Interviewer: The target is a farnesoic acid O-methyl transferase domain-containing protein from Anopheles, possibly just one domain of it.

Target sequence: MHRCSFRPFAKALLWLVLWLTIRPEQVASNGDFSYFYGVIAPTDTLCAKKVVGIGTKSPVQVDYSSKRPITAVSLDASNVAYQGFNALITRGGIGQLDITFSLNGPWVFPYYIELDYYCKAPDQH

Starting minibinder: SDEFMEALAKEGGQETLEEIIEYYVELIREKAAEARGEEDEEEIMMLMMMLAQLVALRDELMAWKARHQ

Computed backbone of the complex, before any changes:
């Protein structure tokens, strides 16, 4: 019997080997852990927050539509990764009412990404 | 190493690694939903670090496979 029950045994062995011998080598990252688009004016307000949760598969699109022009967006990942992510605006943008990001990084995100959206203040008379 | 990656690829290591990754994702989600205080937060952080290493290994395996095809 050369290979009986190899899958369950291989899973246990792989886990044990990874636990006992894994030394994280620095993986050159092509992405960062935070991005900032636009400029926050003194009268701008935080109009939305969104979170891309742990386990989300890459790539992911994050849509937002606002009644007021979007002046800035901050994207920040939680602080535990060897691989960053890339953020690309695929629709809309700063100064517009809509913005869509395509976030690309690890096969699944092992961290949270928080998106903070800033918009022009409501009209004042 | 190339030898480790070759062995991992030949023995269905990608599927096994993906299963382990999914296990860690679910474990972290469960622990995060039940988190109560600093000790739980530290455990979650440790699990997130392990998940990041596993995902990095899986992505390195995929890159290695692409180079050898």
């Amino acid at each position: 019997m050369h290979r009986c029950s190899f899958r369950p045994f291989a899973k246990a062995l792989l886990w044990l080997v990874l636990w006992l011998t894994i030394r994280p080598e620095q993986v050159a990252s092509n992405g960062d852990f935070s991005y900032f688009y636009g400029v926050i004016a003194p009268t701008d307000t935080l109009c939305a927050k969104k979170v891309v949760g742990i386990g989300t598969k890459s790539p992911v699109q994050v849509d937002y539509s606002s009644k007021r022009p979007i002046t800035a967006v901050s994207l920040d990942a939680s602080n535990v990764a060897y691989q960053g992510f890339n953020a690309l605006i695929t629709r809309g943008g700063i100064g517009q009412l809509d913005i869509t990001f395509s976030l690309n990084g690890p096969w699944v995100f092992p961290y949270y990404i928080e998106l903070d959206y800033y918009c022009k203040a409501p009209d004042q008379h | 190493s190339d030898e480790f990656m070759e062995a991992l690829a030949k023995e269905g290591g990608q599927e096994t690694l993906e299963e382990i990754i999914e296990y860690y994702v679910e474990l972290i989600r469960e622990k995060a939903a039940e988190a109560r205080g600093e000790e739980d937060e530290e455990e979650i952080m440790m699990l997130m670090m392990m998940l990041a290493q596993l995902v990095a290994l899986r992505d390195e395996l995929m890159a290695w496979k692409a180079r050898h095809q």

Designer: All structures and outcomes here are computed predictions about the binding interface, not measurements.

Interviewer: The first step swaps Gln53 to Leu and Arg58 to Glu in the binder's third helix, where they rest on the target's Tyr82 and Trp107, respectively. Is the variant predicted to outperform the starting design, our template?

Designer: No, it underperforms, so the template stays. The binder shifts, Leu53 meets the target's Leu16 and Leu20, and Glu58 only grazes Trp107. Losing cover on that ring may contribute, but the two swaps can't be separated.

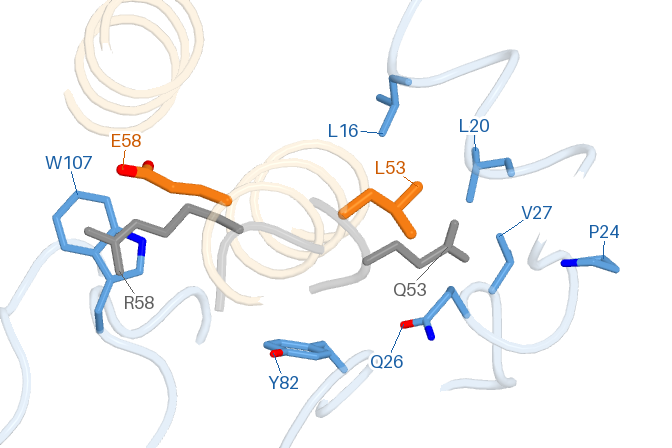
Gln53 to Leu and Arg58 to Glu near the target's Leu16, Leu20, Tyr82 and Trp107, with old side chains gray, new ones orange and target residues blue. Only one of the repeated predictions is pictured each time, with dashes for its possible hydrogen bonds; the text follows the consensus of the predictions, so the two can differ.

Interviewer: Where do Met48 to Leu and Met50 to Val leave predicted binding? Met48 sits against the target's Ile54, Val80, Tyr111 and Tyr112, while Met50 has no consistent partner.

Designer: Far behind the template, with no reliable placement on the target. Branched leucine may fit that site less well than flexible methionine, though Val50 could also strain the helix.

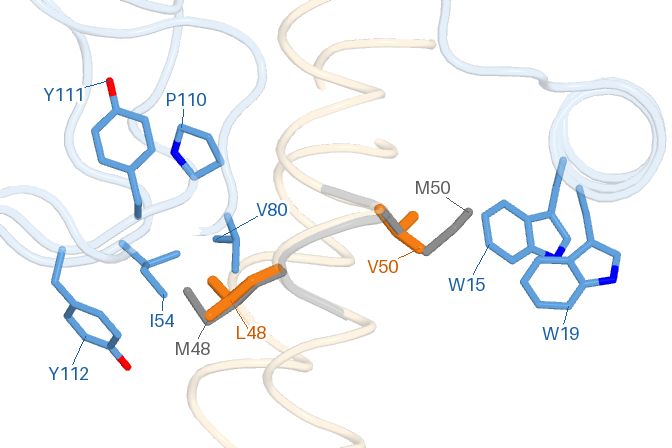
Met48 to Leu and Met50 to Val, overlaid on the template's pose near target Ile54, Val80, Tyr111 and Tyr112.

Interviewer: Val25, in the second helix, lies on the target's Gly55. Is Val25 to Leu worth it?

Designer: Probably not; predicted binding falls sharply and the docking becomes uncertain. Glycine lets a helix come very close, so there may be no room for a longer side chain.

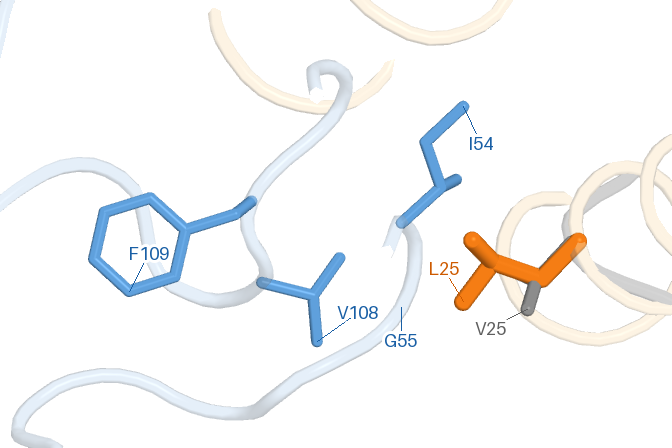
Val25 to Leu, overlaid on the template's pose beside target Ile54 and Gly55.

Interviewer: In the same helix, Glu18 leans on the target's Trp107 and Ala32 brushes its Tyr112. Do Glu18 to Tyr and Ala32 to Leu beat the template?

Designer: No, they are predicted to do far worse, without a dependable pose. Both add bulk, but the contacts don't show which is responsible.

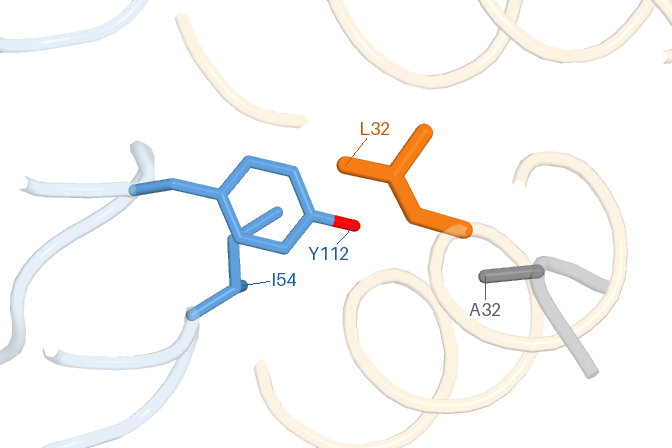
Ala32 to Leu, overlaid on the template's pose near target Ile54 and Tyr112.

Interviewer: Where does Met48 to Leu stand when paired with Leu51 to Gln? Met48 has its hydrophobic site around the target's Ile54, and Leu51 covers the target's Pro110.

Designer: Far behind in the prediction, and no convincing complex forms. Glutamine is a polar substitute for a greasy contact, but Leu48 appears in both losing pairs and is suspect too.

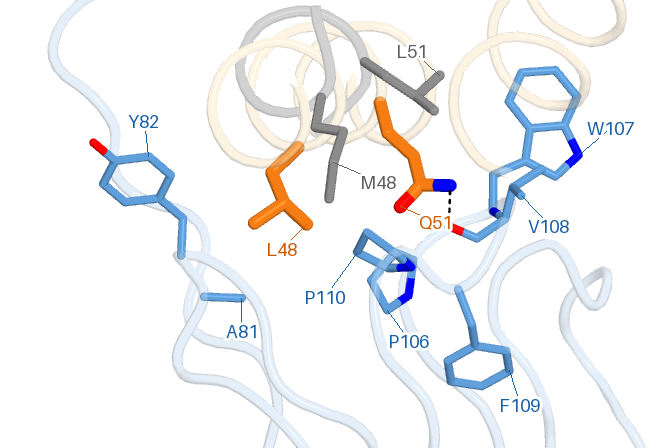
Met48 to Leu and Leu51 to Gln, with target Tyr82, Trp107 and Pro110.

Interviewer: Glu11, in the first helix, has no steady partner, and Asp59, in the third, hydrogen-bonds to the backbone of the target's Trp107. Are Glu11 to Ile and Asp59 to Ala worthwhile?

Designer: Probably not; a large drop is expected, and the binder finds no clear position. Alanine's side chain cannot make that bond, which is a plausible cause, though not an isolated one.

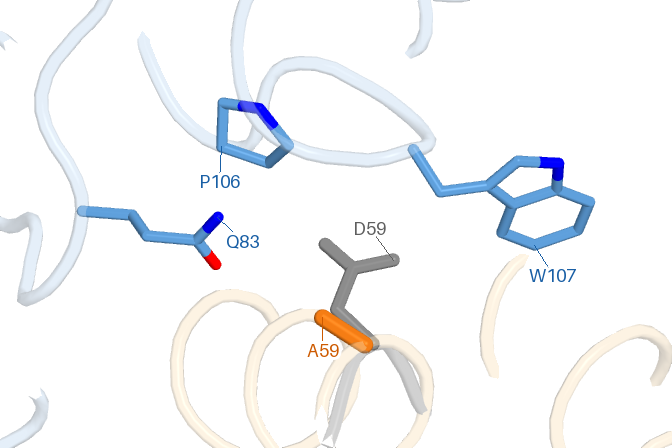
Asp59 to Ala, overlaid on the template's pose near target Gln83, Pro106 and Trp107.

Interviewer: Do Leu51 to Phe and Leu57 to Trp outperform the template? Leu51 is on the target's Pro110, and Leu57 makes no regular contact.

Designer: No, they fall far short in the model, and the pose is unresolved. Either ring might crowd the interface.

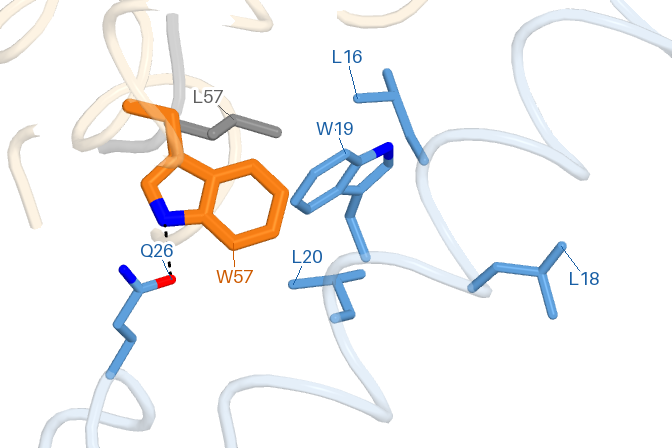
Leu57 to Trp, with target Leu16, Trp19 and Leu20.

Interviewer: Where does Asp59 to Tyr stand alone, replacing the residue bonded to the target's Trp107 backbone?

Designer: Far behind on predicted binding, with no trustworthy pose. This time position 59 is solely responsible. It probably needs aspartate's compact carboxylate to accept that hydrogen bond.

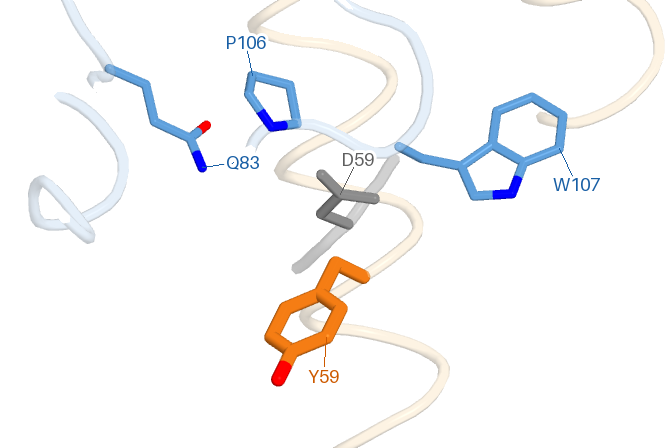
Asp59 to Tyr, with target Gln83, Pro106 and Trp107.

Interviewer: Arg58 lies against the target's Trp107. Is Arg58 to Tyr worth it?

Designer: Probably, yes. A gain is predicted, and this becomes the template. Tyr58 stays on Trp107, whose flat face may suit another ring. The binder also shifts: Met48 leaves the target's Val80, while Phe4 reaches its Leu18 and Ile22, and Ala7 its Trp15. The first step moved Phe4 onto Leu18 too, so that contact alone seems insufficient.

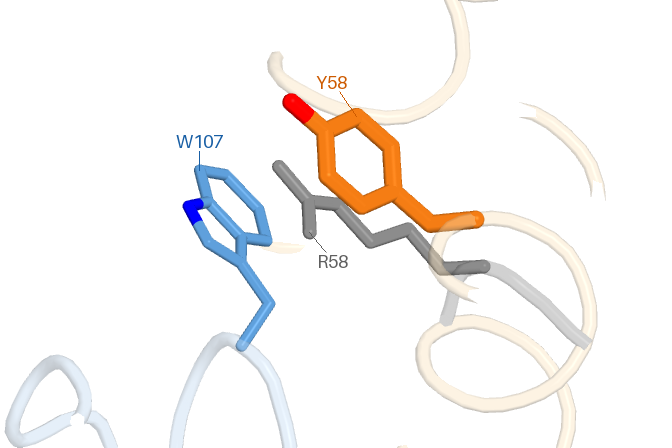
Arg58 to Tyr beside target Trp107.

Interviewer: Ser1, at the binder's tip, now skims the target's Ile22, and Phe4 nestles among its Trp15, Leu18, Trp19 and Ile22. Do Ser1 to Thr and Phe4 to Lys improve on that?

Designer: No, the variant is predicted to underperform. Neither new residue holds a contact, the pose moves, and binder residues 7, 8 and 11 lose Trp15. Most likely, charged lysine cannot replace a ring in that hydrophobic patch.

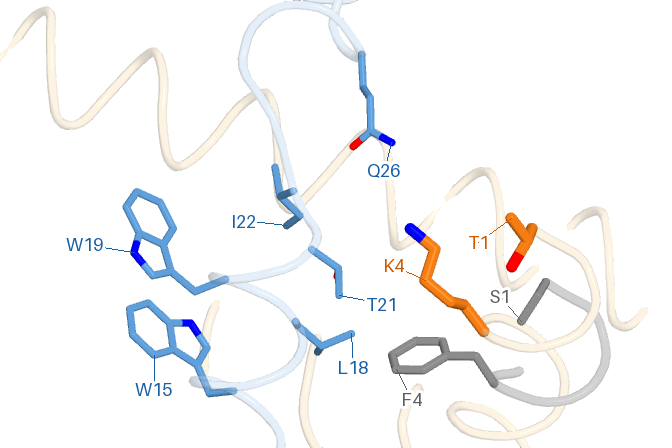
Phe4 to Lys and Ser1 to Thr, with target Trp15, Leu18, Trp19 and Ile22.

Interviewer: Where do Ala52 to Val and Asp59 to Asn land? Ala52 touches the target's Pro110, and Asp59 now bonds to its Tyr82 as well as the Trp107 backbone.

Designer: Far behind, as modelled. Val52 keeps Pro110 and adds the target's Ala81. Asn59 bonds to Gln83 and touches Pro106, but loses both earlier bonds. Even a close mimic of aspartate may be inadequate, although valine's bulk could share the blame.

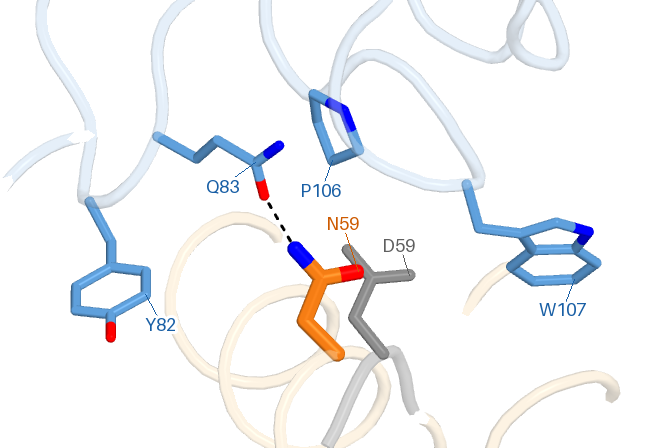
Asp59 to Asn, with target Tyr82, Gln83, Pro106 and Trp107.

Interviewer: In the third helix, Leu54 and Leu57 both meet the target's Leu16, and Leu57 also meets its Trp19. Are Leu54 to Phe and Leu57 to Met worth trying?

Designer: Probably, yes. Predicted binding rises, and both enter the template. Phe54 spans the target's Ala12 and Leu16, while Met57 lies on its Trp15 and Trp19. The binder's Met5 and Gln53 also pick up Trp19. Together, a broader ring and a pliable chain seem to cover this hydrophobic helix better.

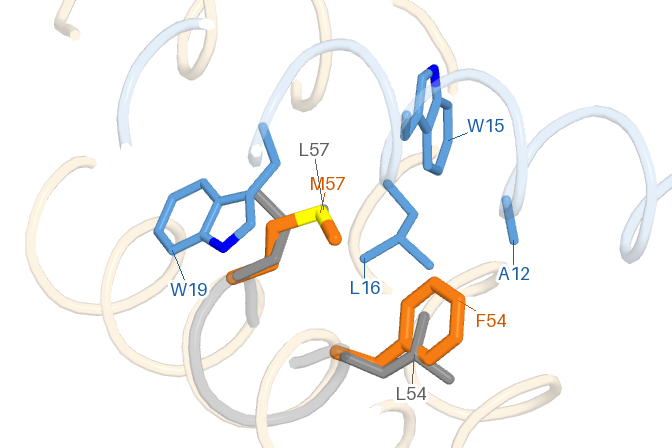
Leu54 to Phe and Leu57 to Met, with target Ala12, Trp15, Leu16 and Trp19.

Interviewer: Ala32 currently has no stable target contact. Does Ala32 to Glu outperform the template?

Designer: No, they are predicted to perform alike, so alanine stays. Glu32 touches and hydrogen-bonds to the target's Tyr112, but that may only repay the cost of shedding water.

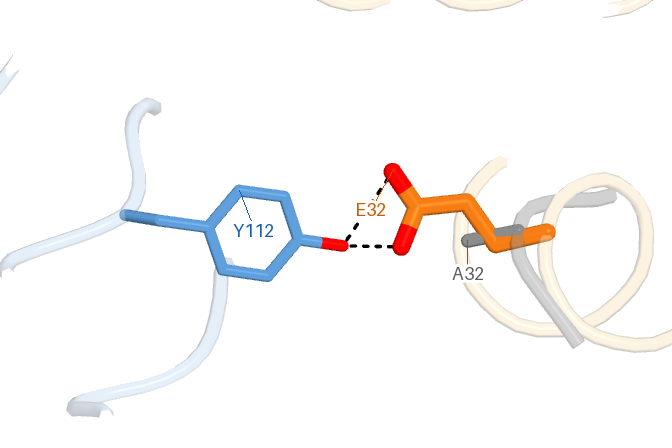
Ala32 to Glu beside target Tyr112.

Interviewer: In the second helix, Tyr23 rests on the target's Phe9, and Glu26 has no lasting partner. Where do Tyr23 to Phe and Glu26 to Arg stand?

Designer: Level in the prediction, and neither is kept. Phe23 retains Phe9 and Arg26 finds no partner, suggesting that the hydroxyl and that charge matter little.

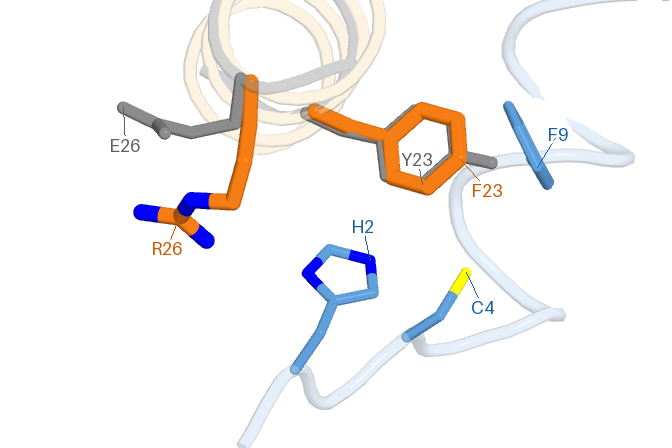
Tyr23 to Phe and Glu26 to Arg, with target His2, Cys4 and Phe9.

Interviewer: Glu11 lightly touches the target's Lys11 and Trp15, and Ala52 sits on its Pro110. Are Glu11 to Lys and Ala52 to Pro worth it?

Designer: Probably not; a steep fall is predicted. The new lysine remains marginal and Pro52 adds the target's Ala81, but Met48 loses Tyr111 and Gln53 loses its bond to the target's Gln26 backbone. Proline may distort the helix, and the two lysines may repel.

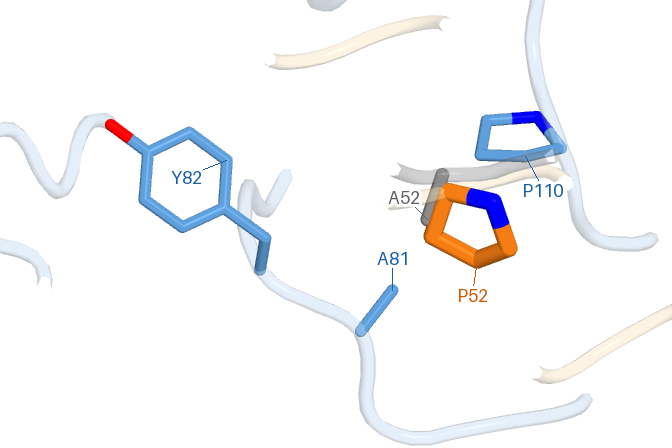
Ala52 to Pro, with target Ala81, Tyr82 and Pro110.

Interviewer: Thr16, in the second helix, touches the target's Pro8 and Trp15. Gln53 contacts its Leu16 and Leu20, and bonds to Trp19 and the Gln26 backbone. Do Thr16 to Glu and Gln53 to Asp beat the template?

Designer: Yes, they are predicted to outperform it, and both are kept. Glu16 lies against the target's Lys11, plausibly helped by opposite charges. Asp53 keeps Leu16 and hydrogen-bonds to Tyr82, while Asp59 gives up its bond to that tyrosine. Either swap could supply the gain.

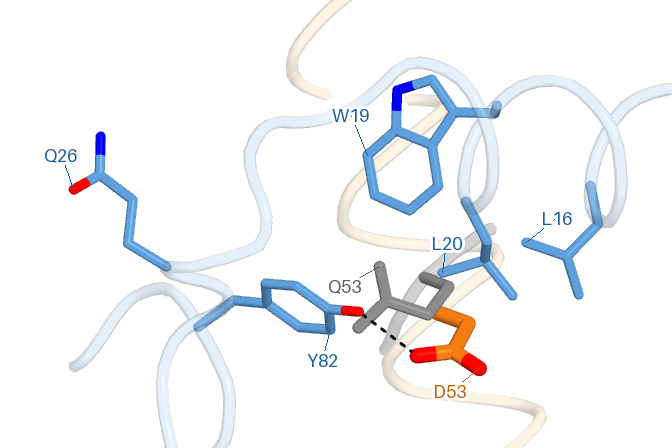
Gln53 to Asp, with target Leu16, Trp19, Gln26 and Tyr82.

Interviewer: Where do Phe4 to Tyr and Leu8 to Phe stand? Both positions touch the target's Trp15, and Phe4 also has Leu18, Trp19 and Ile22.

Designer: Behind in predicted binding. Those contacts persist, and Tyr4 even bonds to the Trp15 backbone, though the binder's Glu11 loses that tryptophan. The contacts don't clearly explain the drop.

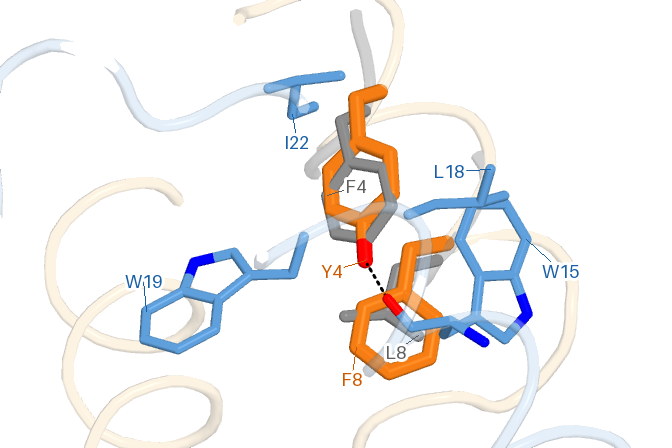
Phe4 to Tyr and Leu8 to Phe, with target Trp15, Leu18, Trp19 and Ile22.

Interviewer: Glu16 is against the target's Lys11, and Asp59 touches its Pro106 and bonds to the Trp107 backbone. Are Glu16 to Arg and Asp59 to Thr worthwhile?

Designer: Probably not; predicted binding plunges and no credible pose remains. Arginine may be repelled by Lys11, and every variant replacing Asp59 fares far worse than its template.

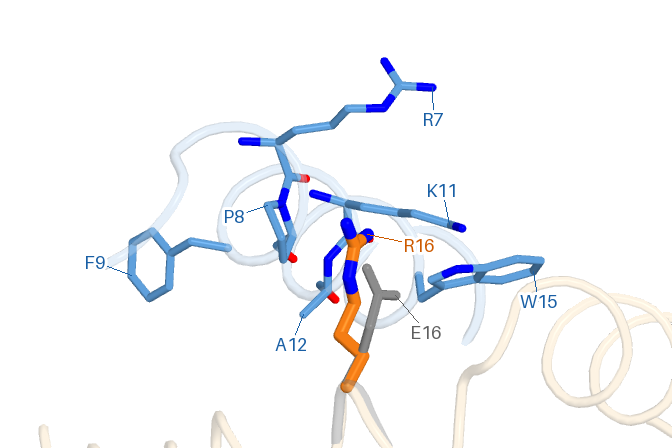
Glu16 to Arg, overlaid on the template's pose near target Arg7, Lys11 and Trp15.

Interviewer: Which design comes out best overall?

Designer: The one carrying Arg58 to Tyr, Leu54 to Phe, Leu57 to Met, Thr16 to Glu and Gln53 to Asp. It is predicted to bind far better than the start, with a confidently modelled interface.

Its sequence: SDEFMEALAKEGGQEELEEIIEYYVELIREKAAEARGEEDEEEIMMLMMMLADFVAMYDELMAWKARHQ

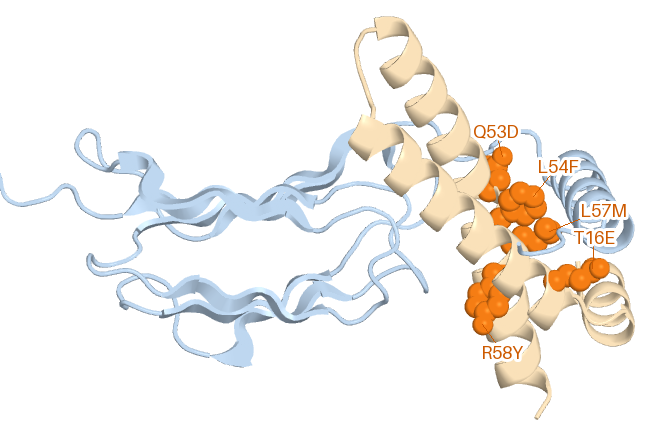
The whole final complex, with the target pale blue, the binder pale orange and side chains that differ from the start as orange spheres.

Interviewer: What does this target want from a binder?

Designer: The predictions favor hydrophobic cover for the target's helix from Phe9 to Ile22, supplied by the binder's Phe4, Leu8, Phe54 and Met57 and a ring at 23. Beside the target's Trp107, they favor Tyr58 on the ring and Asp59 bonded to the backbone. Acidic residues suit the polar partners: Glu11 and Glu16 by the target's Lys11, and Asp53 by its Tyr82.

They also favor keeping the close fits of Val25 on the target's Gly55, Met48 on its Ile54 and Tyr112, and Leu51 and Ala52 on its Pro110, although only Val25 is tested alone. They argue against replacing Asp59 or enlarging Val25 and, less conclusively, against a charge at position 4, positive residues facing Lys11, or proline within the third helix.